# Side-chain replacements in a minibinder against a fungal CFEM protein

The target is the extracellular membrane CFEM domain-containing protein of Phaeosphaeria nodorum.

Target sequence: MRPAHILLSLLPALFPPARALPAQDDAFRVDRLIRKAGVEDRCIDYACHSFTPAKMCSHDQREHMQYVCWDIMHGGTGGFGETDRLGKMLVDGVRREMRVLERWVRHTEL

Starting minibinder: MSEKKKKVLKEFVKLLDETGVFSEEEKEKIKTLEPEEALDYAIEVFKKKGYSEKEAALILHFILQHVRKEIFLNN

This is the structural model for those sequences.
Amino acid sequence: MRPAHILLSLLPALFPPARALPAQDDAFRVDRLIRKAGVEDRCIDYACHSFTPAKMCSHDQREHMQYVCWDIMHGGTGGFGETDRLGKMLVDGVRREMRVLERWVRHTEL
Amino acid sequence: MSEKKKKVLKEFVKLLDETGVFSEEEKEKIKTLEPEEALDYAIEVFKKKGYSEKEAALILHFILQHVRKEIFLNN
């Protein structure tokens, strides 16, 4: 029955995805940057380091952190408590990284 | 010292340019700032363009790690 295959391939056109919010255009740009730069994997590794005693995720913990990182990449809805904590840790982390660079700028070579 | 600062800001702006978020005017302004001020300004530019602070920090975390590698690893 080939007609069922044709009908199924038309379903996406008949049921378009939910109307994109303005934030979805921004999410698309962030997603592209993340794919090229590996930012999602870095987010997951950072969350695993921050939120597990072993500083490493099990398979199930890693899947959970992937959802937390996805939430951050889509504006954070507050559905995961880790989203807010990880977001704050990311902000604090970038300031710390820049302070390392600024200290290097200020140091004379000893 | 001025040379080290120029190198930090040049690498930072180079990677910010790859995001497509920053105008030429914004990139030139960043080059005139102290490093921590440049970071704060970059966050505000992301937010002005509709990114949340968390999203901006995620992107910038990656960018700053690459800047650090470029400055300290020589290759």
């Amino acid at each position: 029955m080939r007609p069922a295959h044709i009908l199924l391939s038309l379903l996406p056109a008949l049921f378009p995805p939910a109307r994109a919010l303005p934030a979805q255009d921004d999410a698309f740009r962030v997603d592209r940057l993340i794919r090229k730069a590996g930012v999602e994997d870095r987010c997951i590794d950072y969350a695993c380091h921050s939120f597990t005693p072993a500083k490493m995720c099990s398979h199930d913990q890693r899947e959970h952190m992937q959802y937390v990182c996805w939430d951050i990449m889509h504006g954070g809805t507050g559905g995961f408590g880790e989203t807010d904590r990880l977001g704050k840790m990311l902000v604090d982390g970038v300031r710390r990284e820049m302070r390392v660079l600024e200290r290097w700028v200020r140091h004379t070579e000893l | 010292m001025s040379e080290k600062k120029k190198k930090v800001l040049k690498e930072f702006v180079k990677l910010l340019d790859e995001t497509g978020v920053f105008s030429e005017e914004e990139k030139e302004k960043i080059k005139t700032l102290e490093p921590e001020e440049a970071l704060d300004y970059a966050i505000e530019v992301f937010k002005k363009k509709g990114y949340s602070e968390k999203e901006a920090a995620l992107i910038l975390h990656f960018i700053l790690q690459h800047v650090r590698k470029e400055i300290f690893l020589n290759n």

All structures and effects on binding described here were computed, not measured.

## Variant 1: K54H and F72L

In the starting design, the first baseline, binder Lys54 formed a salt bridge with target Asp84, and binder Phe72 rested against target Leu101 and Trp104. Replacing both left predicted affinity essentially unchanged, so the baseline stayed. His54 touched Asp84 and Gly87 without a salt bridge, and Leu72 made no consistent contact. Neither original interaction seemed indispensable.

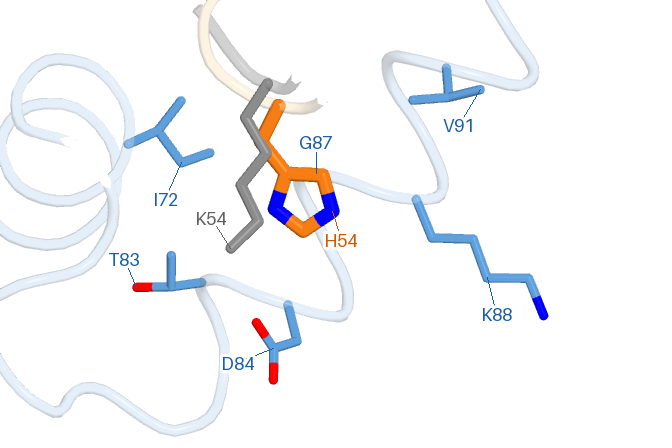
K54H near target Thr83, Asp84 and Gly87, with the old side chain gray, the new one orange and target residues blue. Dashes in these pictures mark polar contacts in a single prediction; the discussion ignores those that don't recur across predictions.

## Variant 2: K4M and E53N

Binder Lys4, in helix 1, lay against target Trp104 and Val105 and hydrogen-bonded to the Trp104 backbone. Binder Glu53, in helix 4, touched target Val91. Predicted affinity was far lower, and the pair was dropped. The binder could not be placed reliably. Methionine cannot donate lysine's hydrogen bond, but either replacement could have been responsible.

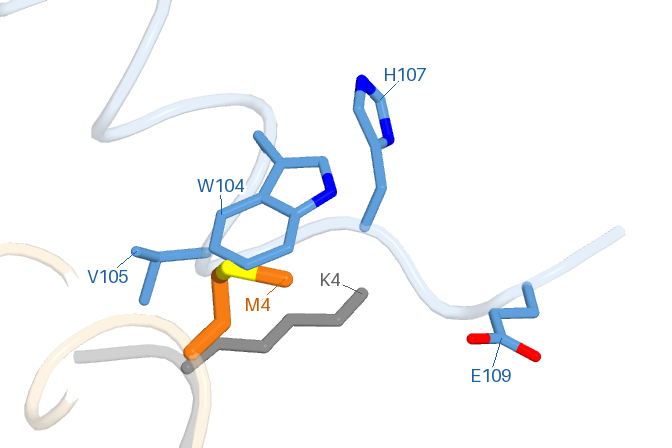
K4M, overlaid on the baseline pose, near target Trp104 and Val105.

## Variant 3: L39F

Binder Leu39, in helix 3, nestled against target Val94, Arg95 and Met98. Phenylalanine gave much lower predicted affinity and was rejected. No dependable binding arrangement emerged, perhaps because the rigid ring did not fit a space suited to leucine.

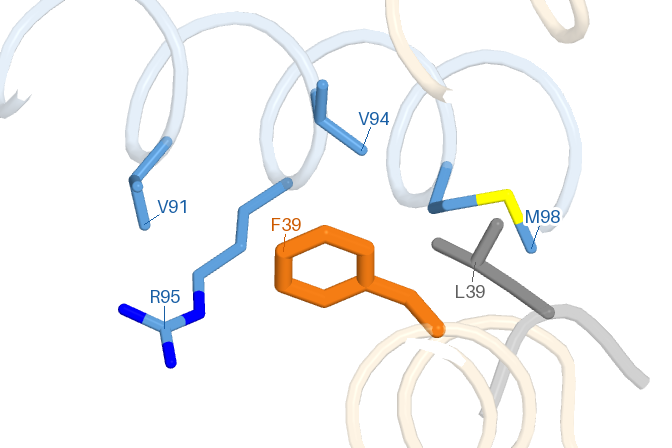
L39F beside target Val94, Arg95 and Met98.

## Variant 4: A57Y

Binder Ala57, in helix 4, offered only a methyl group to target Leu90 and Val91. With tyrosine, predicted affinity was higher, and this variant became the baseline.

Tyr57 kept those neighbors, reached target Val94 and hydrogen-bonded to target Arg95. The binder shifted, giving up contacts that included the salt bridge from its Glu36 to target Arg99. The ring probably compensated by covering hydrophobic surface that alanine had left open.

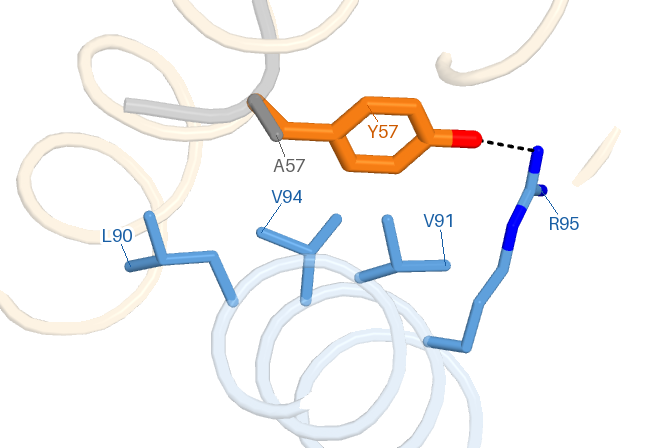
A57Y among target Leu90, Val91, Val94 and Arg95.

## Variant 5: H61F

One helical turn along, binder His61 contacted target Tyr46 and Leu90. Phenylalanine raised predicted affinity, so it joined Tyr57 in the baseline.

Phe61 retained those contacts and extended to target Gly93, Val94 and Glu97. As the binder resettled, its Glu36 gained a salt bridge with target Arg95. A nonpolar ring likely suited this mostly hydrophobic site better than polar histidine, with the absent side chain of Gly93 leaving room for it.

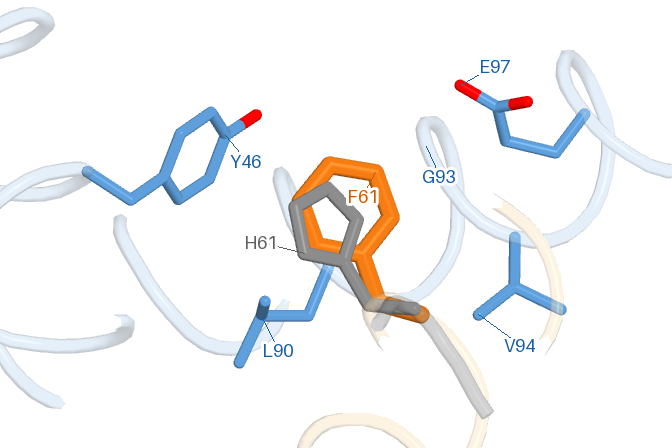
H61F with target Tyr46, Leu90, Gly93, Val94 and Glu97.

## Variant 6: L58E and F61Y

Binder Leu58, in helix 4, sat among target Val39, Cys43, Ile72, Met73 and Leu90, while binder Phe61 occupied the neighboring site by Tyr46. Predicted affinity fell sharply, and neither replacement was kept. The modelled placement was unreliable. Burying a carboxylate or a hydroxyl without a partner is costly, but this variant could not separate the two effects.

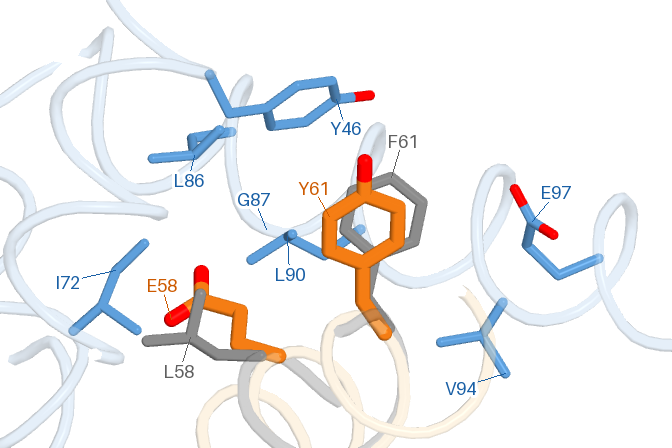
L58E and F61Y, overlaid on the baseline pose, near target Tyr46, Ile72, Leu90 and Val94.

## Variant 7: F62W

Binder Phe62, also in helix 4, leaned on target Arg42 and Cys43. Predicted affinity was lower with tryptophan, so phenylalanine stayed. Trp62 still touched Arg42 and reached Leu33, Ala37 and Val39, but it left Cys43 and the binder moved. Accommodating the larger ring may have disturbed the fit elsewhere.

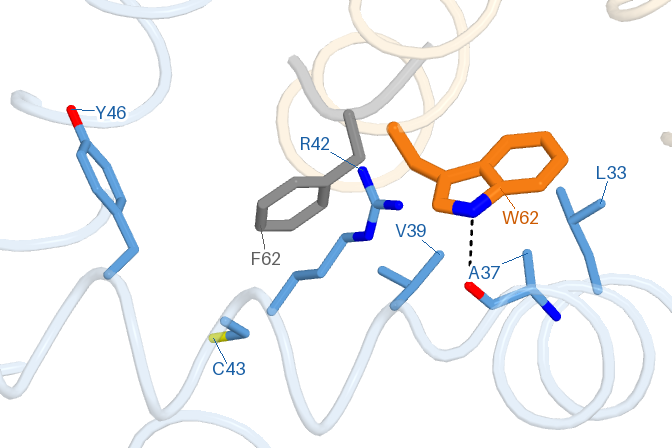
F62W near target Leu33, Ala37, Val39, Arg42 and Cys43.

## Variant 8: P35V

Binder Pro35, in helix 3, touched target Met98 and Glu102. Valine made little difference to predicted affinity and was not adopted. It met the same residues, although binder Glu36 lost its salt bridge to target Arg95. Either compact, nonpolar side chain apparently sufficed.

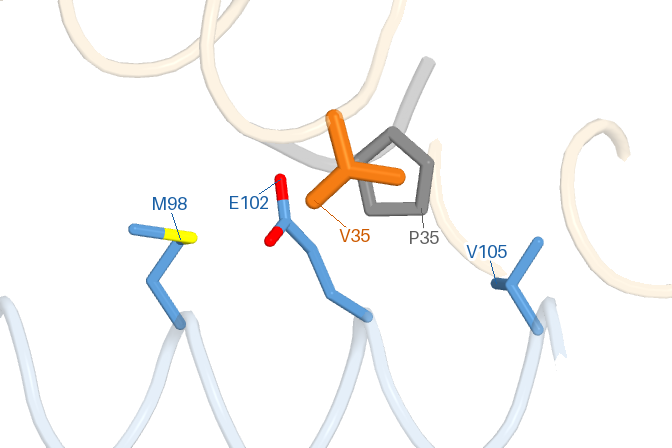
P35V beside target Met98 and Glu102.

## Variant 9: L58I

Binder Leu58 spanned the target's hydrophobic patch from Val39 and Cys43 to Ile72, Met73 and Leu90. Its isomer lowered predicted affinity and was set aside. The binder shifted, and Ile58 no longer reached Ile72 or Met73. Isoleucine branches closer to the backbone, so the result suggested that shape mattered here as well as hydrophobicity.

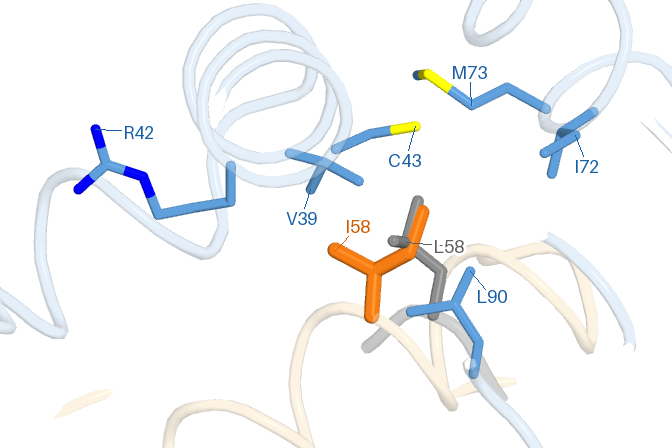
L58I among target Val39, Cys43, Ile72, Met73 and Leu90.

## Variant 10: K54N and F62L

In the baseline, binder Lys54 touched target Ile72 and Thr83 and paired with Asp84, while binder Phe62 met target Arg42 and Cys43. The double replacement had lower predicted affinity and was discarded.

Asn54 kept only Ile72, Leu62 kept only Arg42, and the displaced binder lost contacts with target Arg95 and Glu102. The shorter side chains probably covered the target less well, though their separate contributions were unknown.

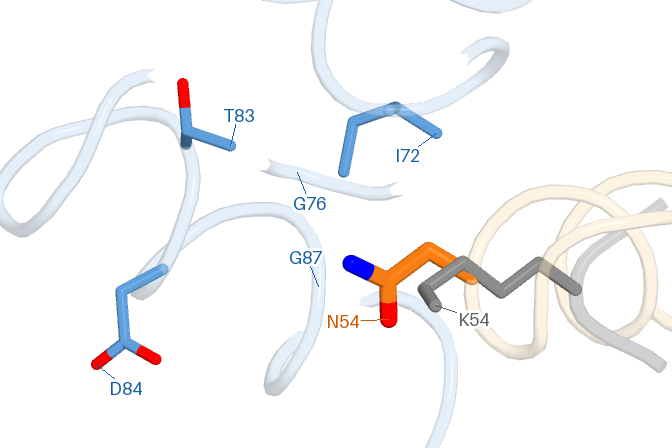
K54N near target Ile72, Thr83 and Asp84.

## Variant 11: L58E

This time binder Leu58, surrounded by target Val39, Cys43, Ile72, Met73 and Leu90, was replaced alone. Glutamate gave far lower predicted affinity and was rejected. No credible pose was found, most likely because the charge would have to shed water in nonpolar surroundings. L58E was thus enough to account for variant 6, leaving the effect of F61Y unresolved.

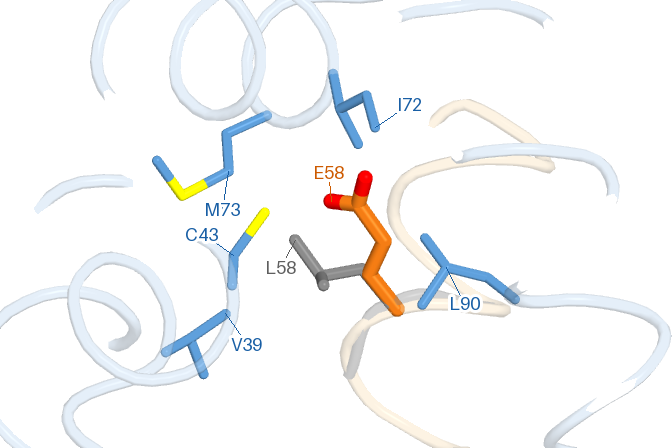
L58E, overlaid on the baseline pose, among target Val39, Cys43, Ile72, Met73 and Leu90.

## Variant 12: Y57F

Binder Tyr57 covered target Val91 and Val94 and hydrogen-bonded to Arg95. Without its hydroxyl, predicted affinity was about the same, and the baseline retained tyrosine. Phe57 lost the hydrogen bond but touched Leu90 and both valines. This pointed to the ring as the main source of the gain in variant 4.

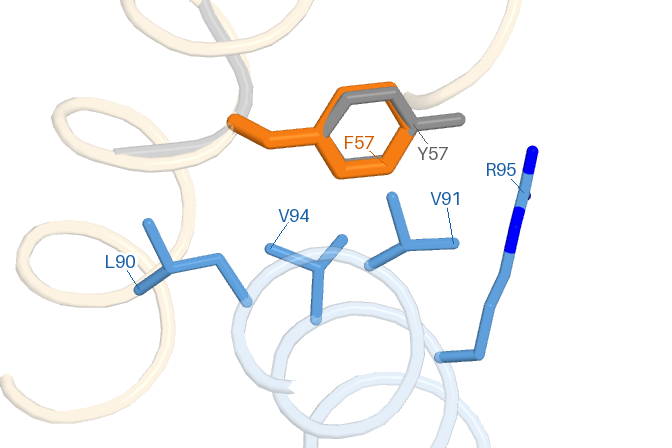
Y57F near target Leu90, Val91, Val94 and Arg95, with the old binder overlaid on the new pose.

## Variant 13: E36R and Y51F

Binder Glu36, in helix 3, paired with target Arg95 and made a backbone hydrogen bond to target Glu102, whose like charge lay close by. Binder Tyr51, in a loop, had no persistent target contact. A large drop in predicted affinity ruled out the pair. The binder's position became uncertain, and the contacts did not reveal which replacement was responsible.

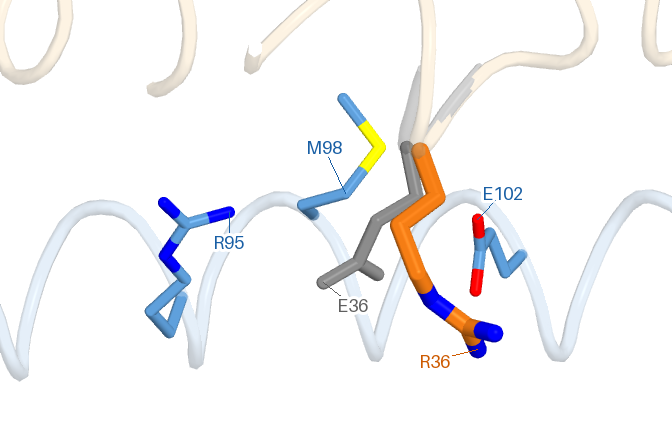
E36R, overlaid on the baseline pose, near target Arg95, Met98 and Glu102.

## Variant 14: E55R and L58R

Binder Glu55, in helix 4, touched target Met73, which also bordered the hydrophobic patch under binder Leu58. With arginine at both positions, predicted affinity was much lower, and the baseline stood. No reliable complex resulted. A charge at position 58 was again a plausible cause, although E55R was never tested alone.

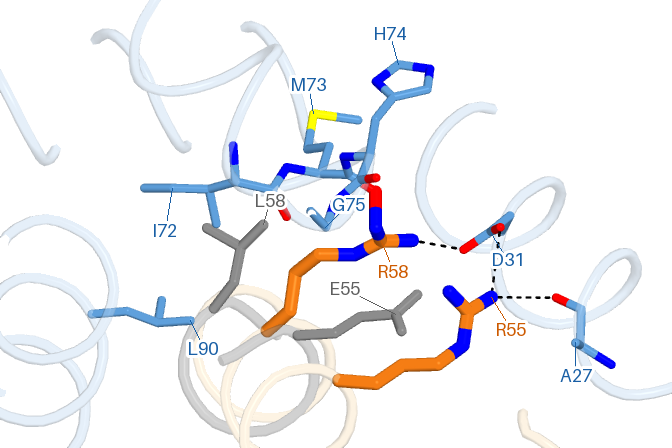
E55R and L58R near target Asp31, Ile72, Met73 and Leu90.

## Variant 15: E36A and Y57F

Binder Glu36 and Tyr57 both made polar contacts with target Arg95, by salt bridge and hydrogen bond respectively. Predicted affinity held roughly steady, and the replacements were not carried forward. Ala36 only grazed target Met98 and Glu102, while Phe57 covered Leu90, Val91 and Val94. Both bonds to Arg95 therefore appeared dispensable.

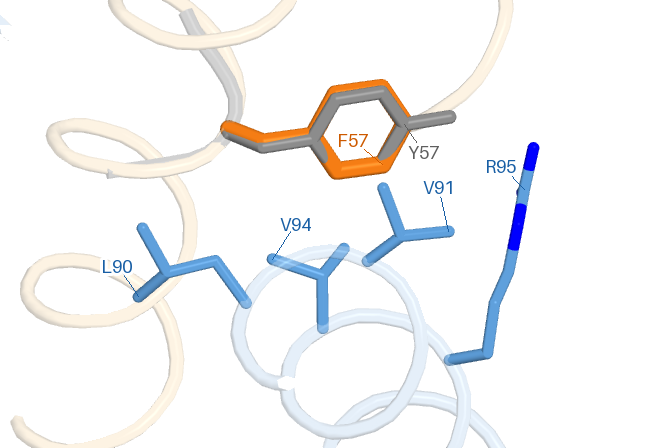
Y57F beside target Leu90, Val91, Val94 and Arg95.

## Variant 16: E36R and H66D

Binder Glu36 lay between target Arg95 and Glu102, and binder His66, in helix 4, hydrogen-bonded to target Arg42. Together the replacements gave higher predicted affinity, making this the new baseline.

Asp66 formed a salt bridge with Arg42. Arg36 no longer placed a negative charge beside Glu102, but it sat near the like charge of Arg95, which lost its contacts with binder Leu39, Asp40 and Tyr57. The new salt bridge may have outweighed those losses, although neither replacement was isolated. Because E36R was tolerated here, the drop in variant 13 probably involved Y51F or that particular combination.

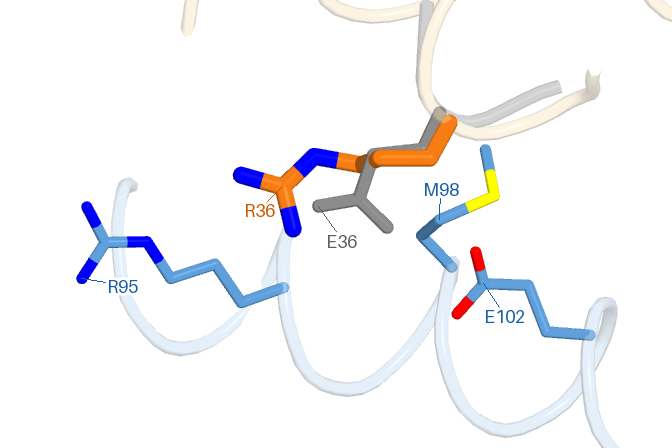
E36R near target Arg95, Met98 and Glu102.

## The resulting design

Variant 16 was the best overall, carrying E36R, A57Y, H61F and H66D. Its interface was modelled with confidence, and its predicted affinity was far higher than that of the starting design.

Final minibinder: MSEKKKKVLKEFVKLLDETGVFSEEEKEKIKTLEPREALDYAIEVFKKKGYSEKEAYLILFFILQDVRKEIFLNN

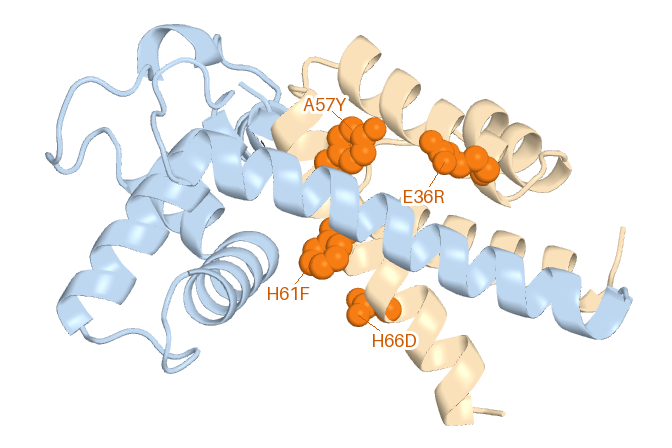
The final complex, with the target pale blue, the binder pale orange and side chains that differ from the start as orange spheres.

## What the target wants from a binder

The predictions favored a closely fitted hydrophobic face on binder helix 4. That meant an aromatic ring at 57 over target Val91 and Val94, leucine at 58 reaching target Ile72 and Met73, and phenylalanine at 61 between target Tyr46 and Val94. Phenylalanine was also preferred at 62, against target Arg42 and Cys43, as was leucine at 39 in helix 3, against target Val94 and Met98.

Among polar contacts, the favored design paired binder Asp66 with target Arg42 and kept binder Lys4 bonded to the target Trp104 backbone, though neither was tested alone. Polar bonds to target Arg95 seemed optional, and binder position 35 accepted proline or valine.

The predictions argued against charge or isoleucine at binder position 58, phenylalanine at 39 and tryptophan at 62. Added bulk was favored only where the target appeared to have room for it.